Editing a nanobody against an SCP2 sterol-binding domain

The target is an SCP2 sterol-binding domain-containing protein from Deinococci: MTAKELLLRMPEALDATAAGATSAVVQYEISEPVHHVLAGGELQALEGRASEPDLTVTIADTDLVELFHGRLNPMTAFMSGRLKVGGDIALAQRLVGFFDQEAMTSWAPEAEAAEASA

The starting nanobody, numbered sequentially along its chain, is: EVQLVESGGGLVQTGDSLRLSCAASGSDFSYFSVAWFRQAPGKQRELVARVDSGGSTEYADFAKVRFTISRDTAKQTVYLQMSSLRPEDTAVYYCAVEFLFFDLWGQGTQVTVSS

Predicted complex (target, then binder):
């Protein structure tokens, strides 16, 4: 799956109870920009840019895919500048609790096998 | 590569206290939420406590009275102070960094509470 396809699929991994009443707009600056709109226990994944995002994430497509595969260490990526985050840092710390990490990890097995074979 | 290192686990008796520590190798925790999880044999991994970069905390119901999570910014270390330990607290305790929709896990430290 591409970086864009992974981000557009993230609503499937939302834990609506964990997200609760949180409202947030997260902009992803990848090669084809995507944004998430979280509200009312629902997540919309939309192509393009939001006008007033609460959080902006800047990362190369390949690095984002490697994060989903568990092959790129998120602390290392952040400290080295490969993963850049601007805006509401407190929001950035809470987002992980809103998603089923096992579900998102499962999206990678065929993409990882195809990449290894190529 | 940044790795999380837990320490402070061990064998203790019912009623004892124990302090677990979590640090990142060669890095600081300034931007990250840090959580402690535990997993007892045959059970699902469960949240114990969480502290964000601003010091706000969250506790599981079973931990709220007996456990304290804290952050020492000078030492770049997150602690879990466990008091009045019981045999049911026996588990592997994991430190995790939480950021965006990703997490990074330590290897865990065993806590065993004998009666």
């Amino acid at each position: 799956m591409t970086a864009k396809e992974l981000l557009l699929r993230m609503p499937e991994a939302l834990d609506a109870t964990a997200a609760g009443a949180t409202s947030a707009v997260v902009q992803y600056e990848i090669s084809e920009p995507v944004h998430h709109v979280l509200a009312g226990g629902e997540l919309q994944a939309l192509e393009g840019r939001a006008s007033e995002p609460d959080l902006t994430v800047t990362i190369a497509d390949t690095d984002l895919v490697e994060l989903f595969h568990g092959r790129l260490n998120p602390m290392t990526a952040f400290m080295s500048g490969r993963l850049k985050v601007g805006g509401d840092i407190a929001l950035a710390q809470r987002l992980v609790g809103f998603f089923d990490q096992e579900a998102m990890t499962s999206w990678a097995p065929e993409a990882e096998a195809a990449e290894a074979s190529a | 590569e940044v790795q999380l290192v837990e320490s402070g686990g061990g064998l203790v008796q019912t009623g004892d206290s124990l302090r677990l520590s979590c640090a990142a190798s060669g890095s600081d925790f300034s931007y990250f939420s840090v959580a402690w999880f535990r997993q007892a044999p045959g059970k699902q991994r469960e949240l114990v406590a969480r502290v964000d970069s601003g010091g706000s905390t969250e506790y599981a119901d079973f931990a709220k009275v007996r456990f304290t999570i804290s952050r020492d910014t000078a030492k770049q270390t997150v602690y879990l102070q466990m008091s009045s330990l019981r045999p049911e607290d026996t588990a592997v305790y994991y430190c995790a960094v939480e950021f965006l929709f990703f997490d990074l896990w330590g290897q865990g430290t065993q806590v065993t509470v004998s009666s």

Every structure and every effect on binding described here is predicted by computation, not measured.

Trial 1. The binder's Asp103, in CDR3, only grazes the target's Pro74, Val96 and Gln101. What does changing aspartate 103 to glutamate do?

Result: Predicted affinity is about the same, and the starting design remains the template. The longer side chain reaches target Val96 and Gln101, while binder Phe101 loses touch with target Phe99. Extra reach with the same charge seems to offer little.

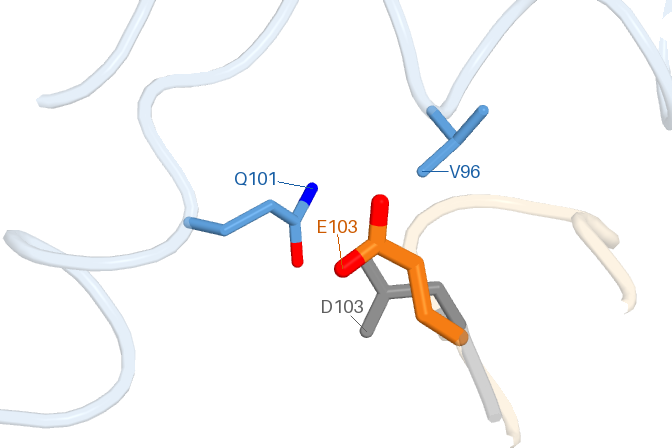
Aspartate 103 to glutamate beside Val96 and Gln101, with the old side chain gray, the new one orange and target residues blue. Only one of the repeated predictions is pictured each time, with dashes for its possible hydrogen bonds; the description keeps to bonds found in a majority of the models.

Trial 2. In the binder, Tyr31 of CDR1 rests on target Phe78. Leu100 of CDR3 sits among the target's Val57, Leu83 and Ala92, forming backbone hydrogen bonds with Ala92 and Val96. What follows from tyrosine 31 to methionine together with leucine 100 to glutamate?

Result: The variant ranks far lower, and no reliable pose emerges. Burying a carboxylate among nonpolar side chains is a likely cause, though the edits are not tested separately.

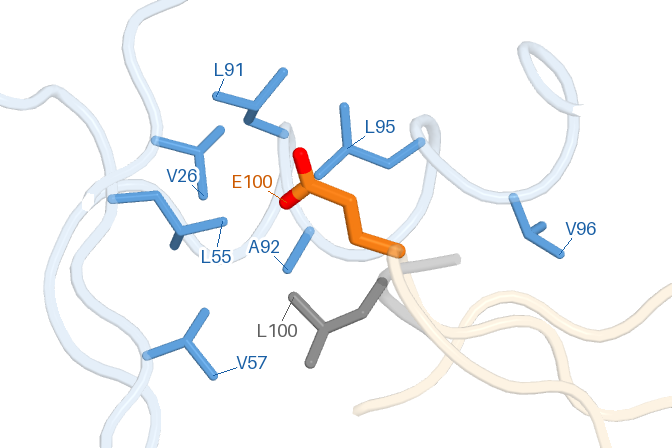
Leucine 100 to glutamate, overlaid on the template's pose, near target Val57, Ala92, Leu95 and Val96.

Trial 3. Binder Asp52, in CDR2, brushes target Gln93, and Leu100 occupies the nonpolar pocket just described. How does aspartate 52 to asparagine fare with leucine 100 to phenylalanine?

Result: This is expected to be a much weaker binder. Asn52 still only brushes Gln93. Phe100 keeps the backbone bonds and reaches target Tyr28 and Leu95, but leaves Leu83. Its binder neighbors Phe99 and Phe101 lose target Ala92 and Leu64, respectively, and Ser33 loses its backbone bond with Gln93. The ring may be too bulky, although Asn52 could contribute.

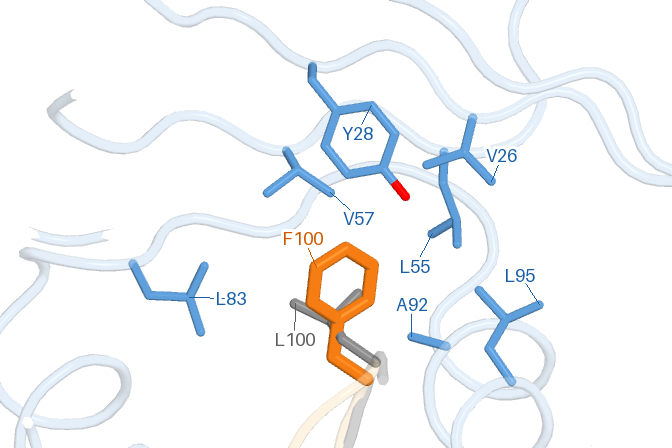
Leucine 100 to phenylalanine among target Tyr28, Val57, Leu83, Ala92 and Leu95.

Trial 4. The binder's Asp28, in CDR1, skims target Met75, while its Phe99, in CDR3, lies against Phe78, Leu83, Val85 and Ala92. What happens with aspartate 28 to serine and phenylalanine 99 to histidine?

Result: Predicted affinity decreases sharply, and the binder cannot be placed with confidence. A polar histidine ring probably suits this hydrophobic patch poorly, but the serine's share is unknown.

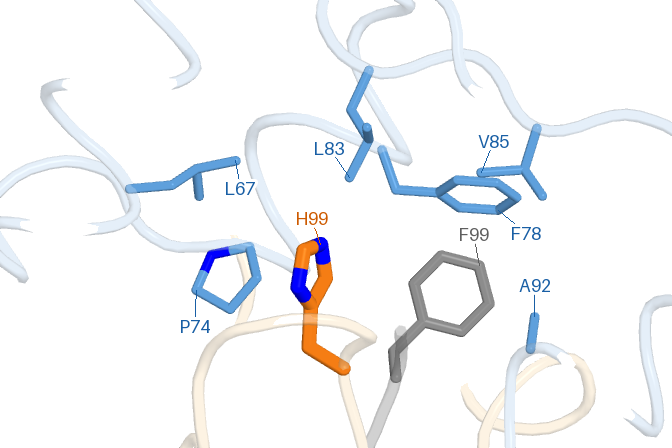
Phenylalanine 99 to histidine, overlaid on the template's pose, near target Phe78, Leu83, Val85 and Ala92.

Trial 5. In the binder's CDR3, Phe102 meets the target's helical Leu64, Leu67, Phe68 and Pro74, and Asp103 makes only glancing contact. What is the effect of phenylalanine 102 to leucine with aspartate 103 to tyrosine?

Result: The pair is expected to enhance affinity and becomes the template. Leu102 keeps only Leu67 and Pro74, and Tyr103 settles against target Val96 and Gln101. The smaller residue may fit more easily, and the uncharged ring may cover Val96 better, but neither edit can be credited alone.

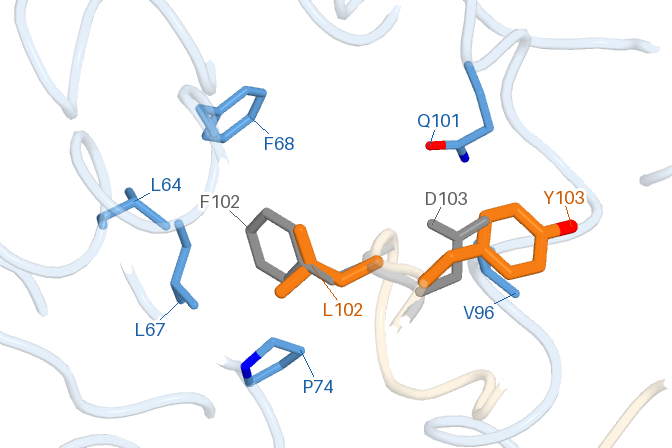
Phenylalanine 102 to leucine and aspartate 103 to tyrosine, with target Leu67, Pro74, Val96 and Gln101.

Trial 6. Binder Ser33, in CDR1, touches target Gln93 and shares a backbone hydrogen bond with it, while Tyr103 covers Val96 and Gln101. What comes of serine 33 to threonine plus tyrosine 103 to tryptophan?

Result: The design ranks much lower. Thr33 still hydrogen-bonds to Gln93, but the backbone bond and close packing are gone. Trp103 keeps the tyrosine's partners, while binder Phe101 loses its backbone bond with target Gln101. Added bulk at either site may disturb these bonds.

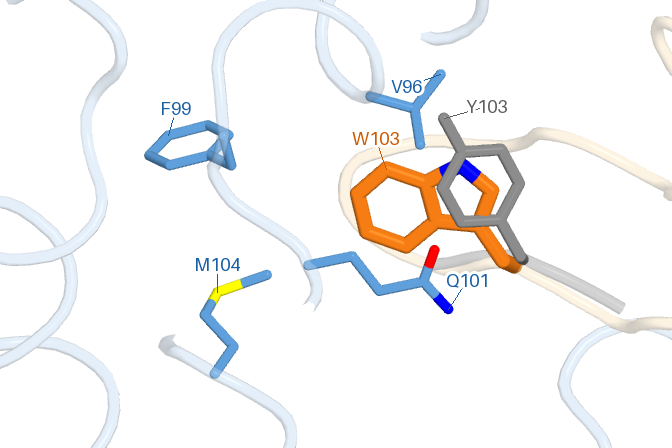
Tyrosine 103 to tryptophan beside target Val96, Phe99, Gln101 and Met104.

Trial 7. The binder's Phe29, in CDR1, leans on target Met75, and its Leu104, at the end of CDR3, touches Asn73 and Met75. How do phenylalanine 29 to arginine and leucine 104 to proline perform?

Result: Predicted affinity decreases. Arg29 finds no stable partner, and Pro104 retains only Asn73. Binder Phe99 gains target Pro74 and Met75, and framework Gln44 reaches target Glu102, but binder Tyr31 loses Phe78, and Ser33 and Ser53 loosen their hold on Gln93. Both edits take nonpolar cover from Met75, which may shift the whole binder.

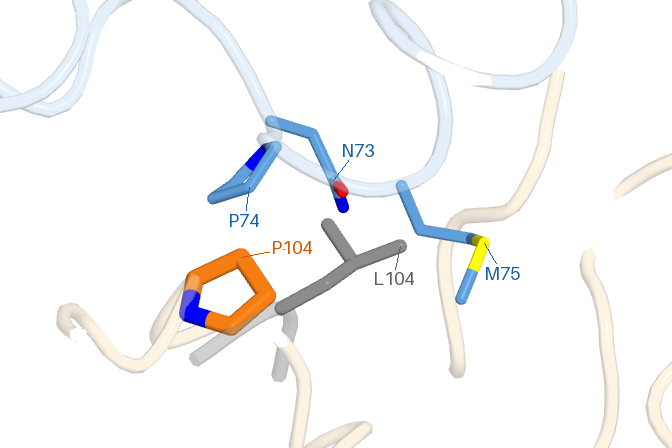
Leucine 104 to proline beside target Asn73, Pro74 and Met75.

Trial 8. In the template, binder Leu100 contacts target Val57, Leu83, Val85 and Ala92 and keeps its backbone bonds. What does leucine 100 to alanine do alone?

Result: It is expected to reduce affinity greatly, and no dependable pose remains. Alanine can form the same backbone bonds, so the leucine side chain itself appears essential, probably because it fills the pocket.

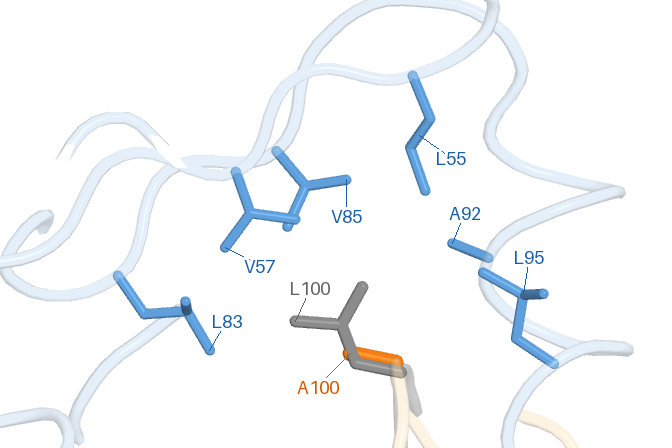
Leucine 100 to alanine near target Val57, Leu83, Val85 and Ala92.

Trial 9. Binder Leu102 lies against the target's Leu67 and Pro74. What is the outcome of leucine 102 to valine?

Result: Predicted affinity increases, and this variant becomes the template. Val102 keeps the same partners, and neighboring binder Phe101 now reaches target Leu67 too. A compact nonpolar residue may leave that ring more room, which would also fit trial 5.

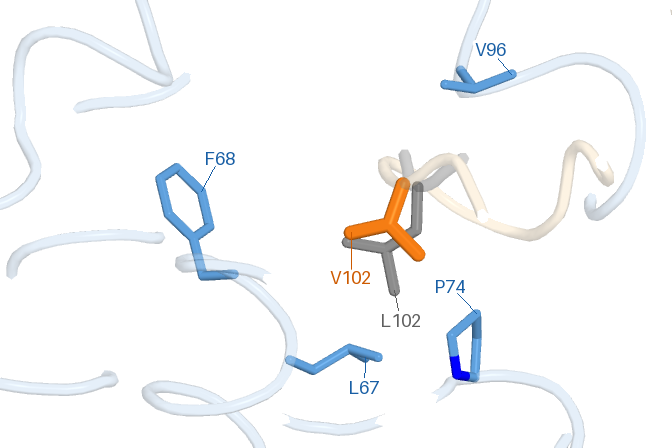
Leucine 102 to valine among target Leu67, Phe68, Pro74 and Val96.

Trial 10. The binder's Tyr31 now touches both Phe78 and Ile89 on the target. How does tyrosine 31 to phenylalanine compare?

Result: It ranks about level, so the template keeps tyrosine. Phe31 stays on Phe78 but loses Ile89, suggesting that neither the hydroxyl nor that contact matters much.

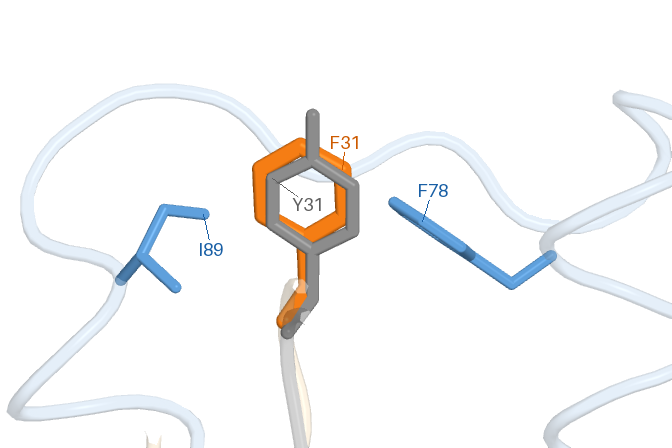
Tyrosine 31 to phenylalanine beside target Phe78 and Ile89.

Trial 11. Binder Leu104 now spans the target's Asn73, Pro74 and Met75, where a loop enters a helix. What follows from leucine 104 to threonine?

Result: The variant is expected to be a weaker binder. Thr104 loses Pro74, and binder Phe101 loses target Tyr28, although framework Leu4 gains Met75. A shorter, more polar side chain probably covers this ridge less well.

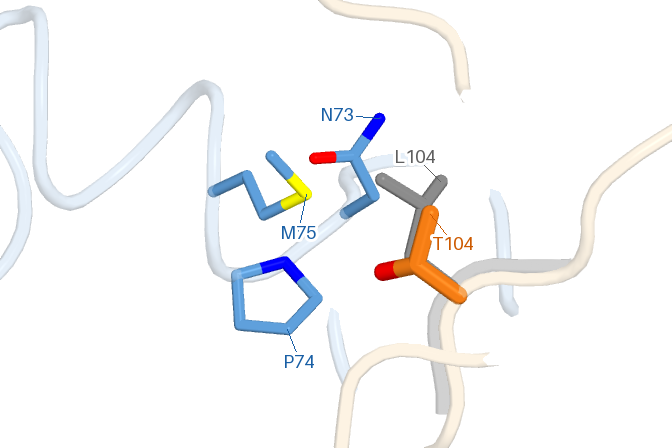
Leucine 104 to threonine against target Asn73, Pro74 and Met75.

Trial 12. Binder Ser33 bonds with target Gln93, and Leu104 covers Asn73, Pro74 and Met75. What happens with serine 33 to aspartate and leucine 104 to tyrosine?

Result: The pair ranks far lower. Both residues keep their contacts, Tyr104 adds a hydrogen bond to Asn73, and binder Leu4 and Phe99 gain Met75 and Pro74, respectively. However, binder Ser53 in CDR2 loses its hydrogen bonds with Gln93, and Leu100 loses Val85. The new charge may upset the bonding around Gln93, or the ring may displace CDR3.

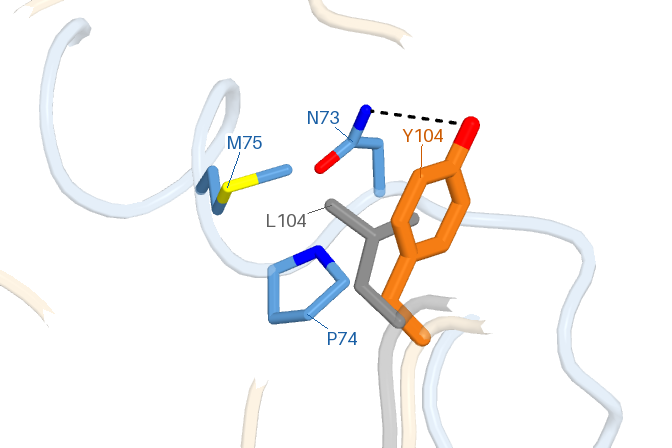
Leucine 104 to tyrosine with target Asn73, Pro74 and Met75.

Trial 13. The binder's Phe99 sits against target Phe78, Leu83, Val85 and Ala92. What does phenylalanine 99 to tyrosine bring?

Result: The edit is expected to reduce affinity. Tyr99 loses Ala92, and binder Phe29 loses target Met75. The hydroxyl probably finds neither space nor a good partner on this nonpolar surface.

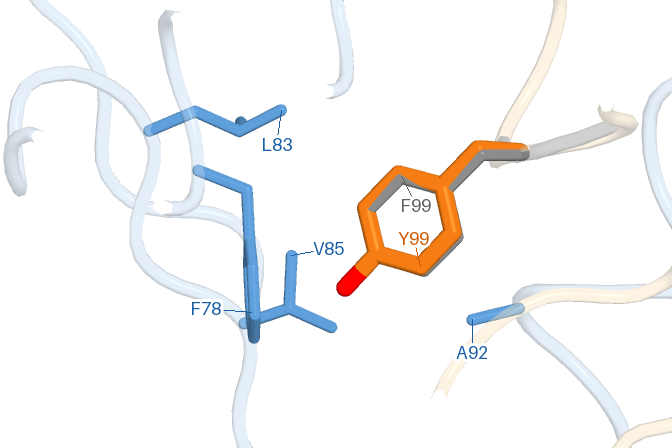
Phenylalanine 99 to tyrosine among target Phe78, Leu83, Val85 and Ala92.

Trial 14. Binder Phe32, in CDR1, contacts target Met75 and Phe78, and Phe99 shares Phe78 with it. How does phenylalanine 32 to glutamate fare alongside phenylalanine 99 to asparagine?

Result: Predicted affinity decreases steeply, with no trustworthy pose. Trading both rings for polar groups likely strips the hydrophobic packing around Phe78, though the blame cannot be divided.

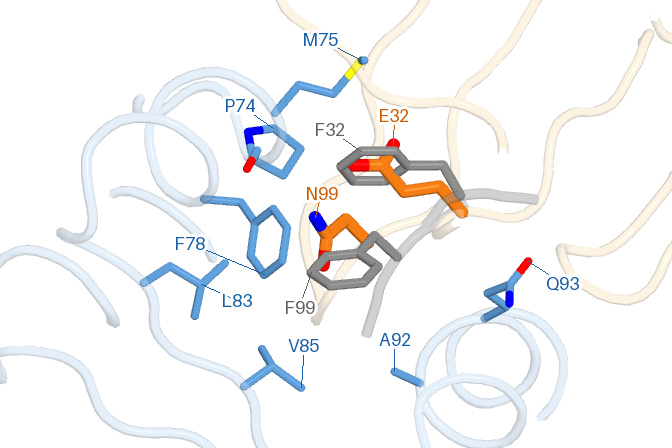
Phenylalanine 32 to glutamate and phenylalanine 99 to asparagine, overlaid on the template's pose, near target Met75, Phe78, Leu83 and Ala92.

Trial 15. The binder's Glu98, in CDR3, touches target Val96. What is the effect of glutamate 98 to valine?

Result: This is expected to be a far weaker binder. Val98 still touches Val96, so the contacts do not explain the drop. Glutamate might help shape the binder's own loop.

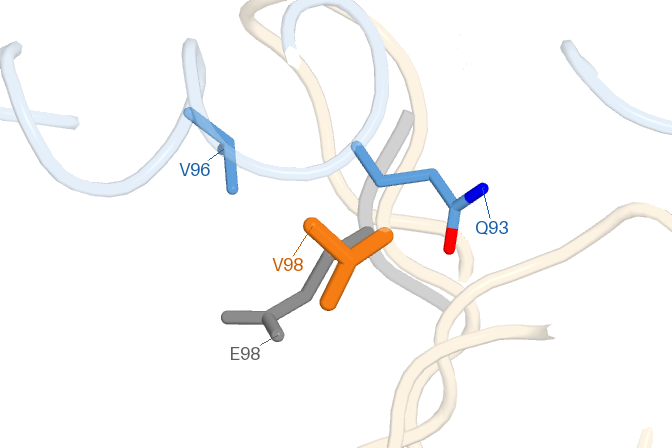
Glutamate 98 to valine near target Gln93 and Val96.

Trial 16. Binder Leu104 rests on target Asn73, Pro74 and Met75. What comes of leucine 104 to phenylalanine?

Result: The design ranks lower. Phe104 keeps the same partners, and binder Leu4 gains Met75, so lost contacts are not the reason. Leucine's shape may simply fit better than either a ring or a shorter side chain.

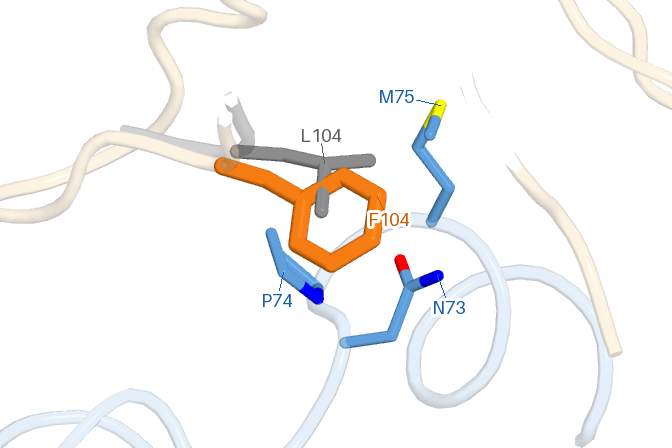
Leucine 104 to phenylalanine next to target Asn73, Pro74 and Met75.

The best design is the template from trial 9, carrying phenylalanine 102 to valine and aspartate 103 to tyrosine. It ranks far higher than the start and has a confidently predicted interface: EVQLVESGGGLVQTGDSLRLSCAASGSDFSYFSVAWFRQAPGKQRELVARVDSGGSTEYADFAKVRFTISRDTAKQTVYLQMSSLRPEDTAVYYCAVEFLFVYLWGQGTQVTVSS

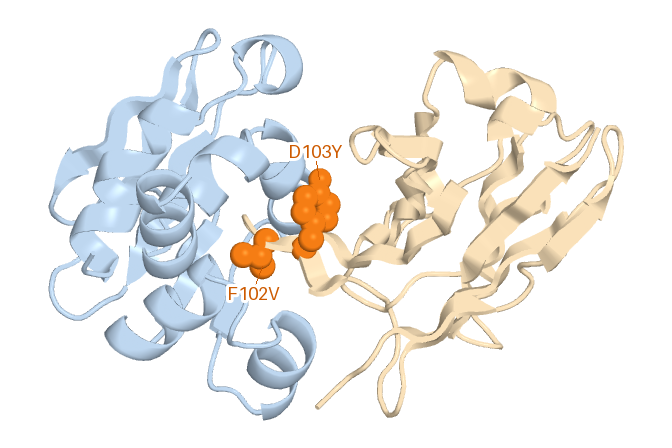
The final complex, with the target pale blue, the binder pale orange and the side chains that differ from the start as orange spheres.

The predictions favor a binder whose CDR3 fits closely into the target's hydrophobic surface. They prefer phenylalanine at binder position 99, against target Phe78, Leu83, Val85 and Ala92, and leucine at 100, with backbone bonds to Ala92 and Val96. Binder Phe101, never edited, nestles among target Met10, Tyr28, Leu64, Leu67 and Phe68. Beside it, they favor a small valine at 102, tyrosine at 103 in that company, and leucine at 104 over target Asn73, Pro74 and Met75. Glu98 is worth keeping despite its modest contact.

Outside CDR3, the favored designs keep aromatic rings at binder positions 29, 31 and 32 around target Met75 and Phe78, with tyrosine or phenylalanine serving at 31. They also keep Ser33 and Ser53 bonded to target Gln93, though much of this evidence comes from paired edits. The predictions argue against polar groups in the hydrophobic patches, against shrinking binder Leu100, and against adding bulk merely to gain contacts.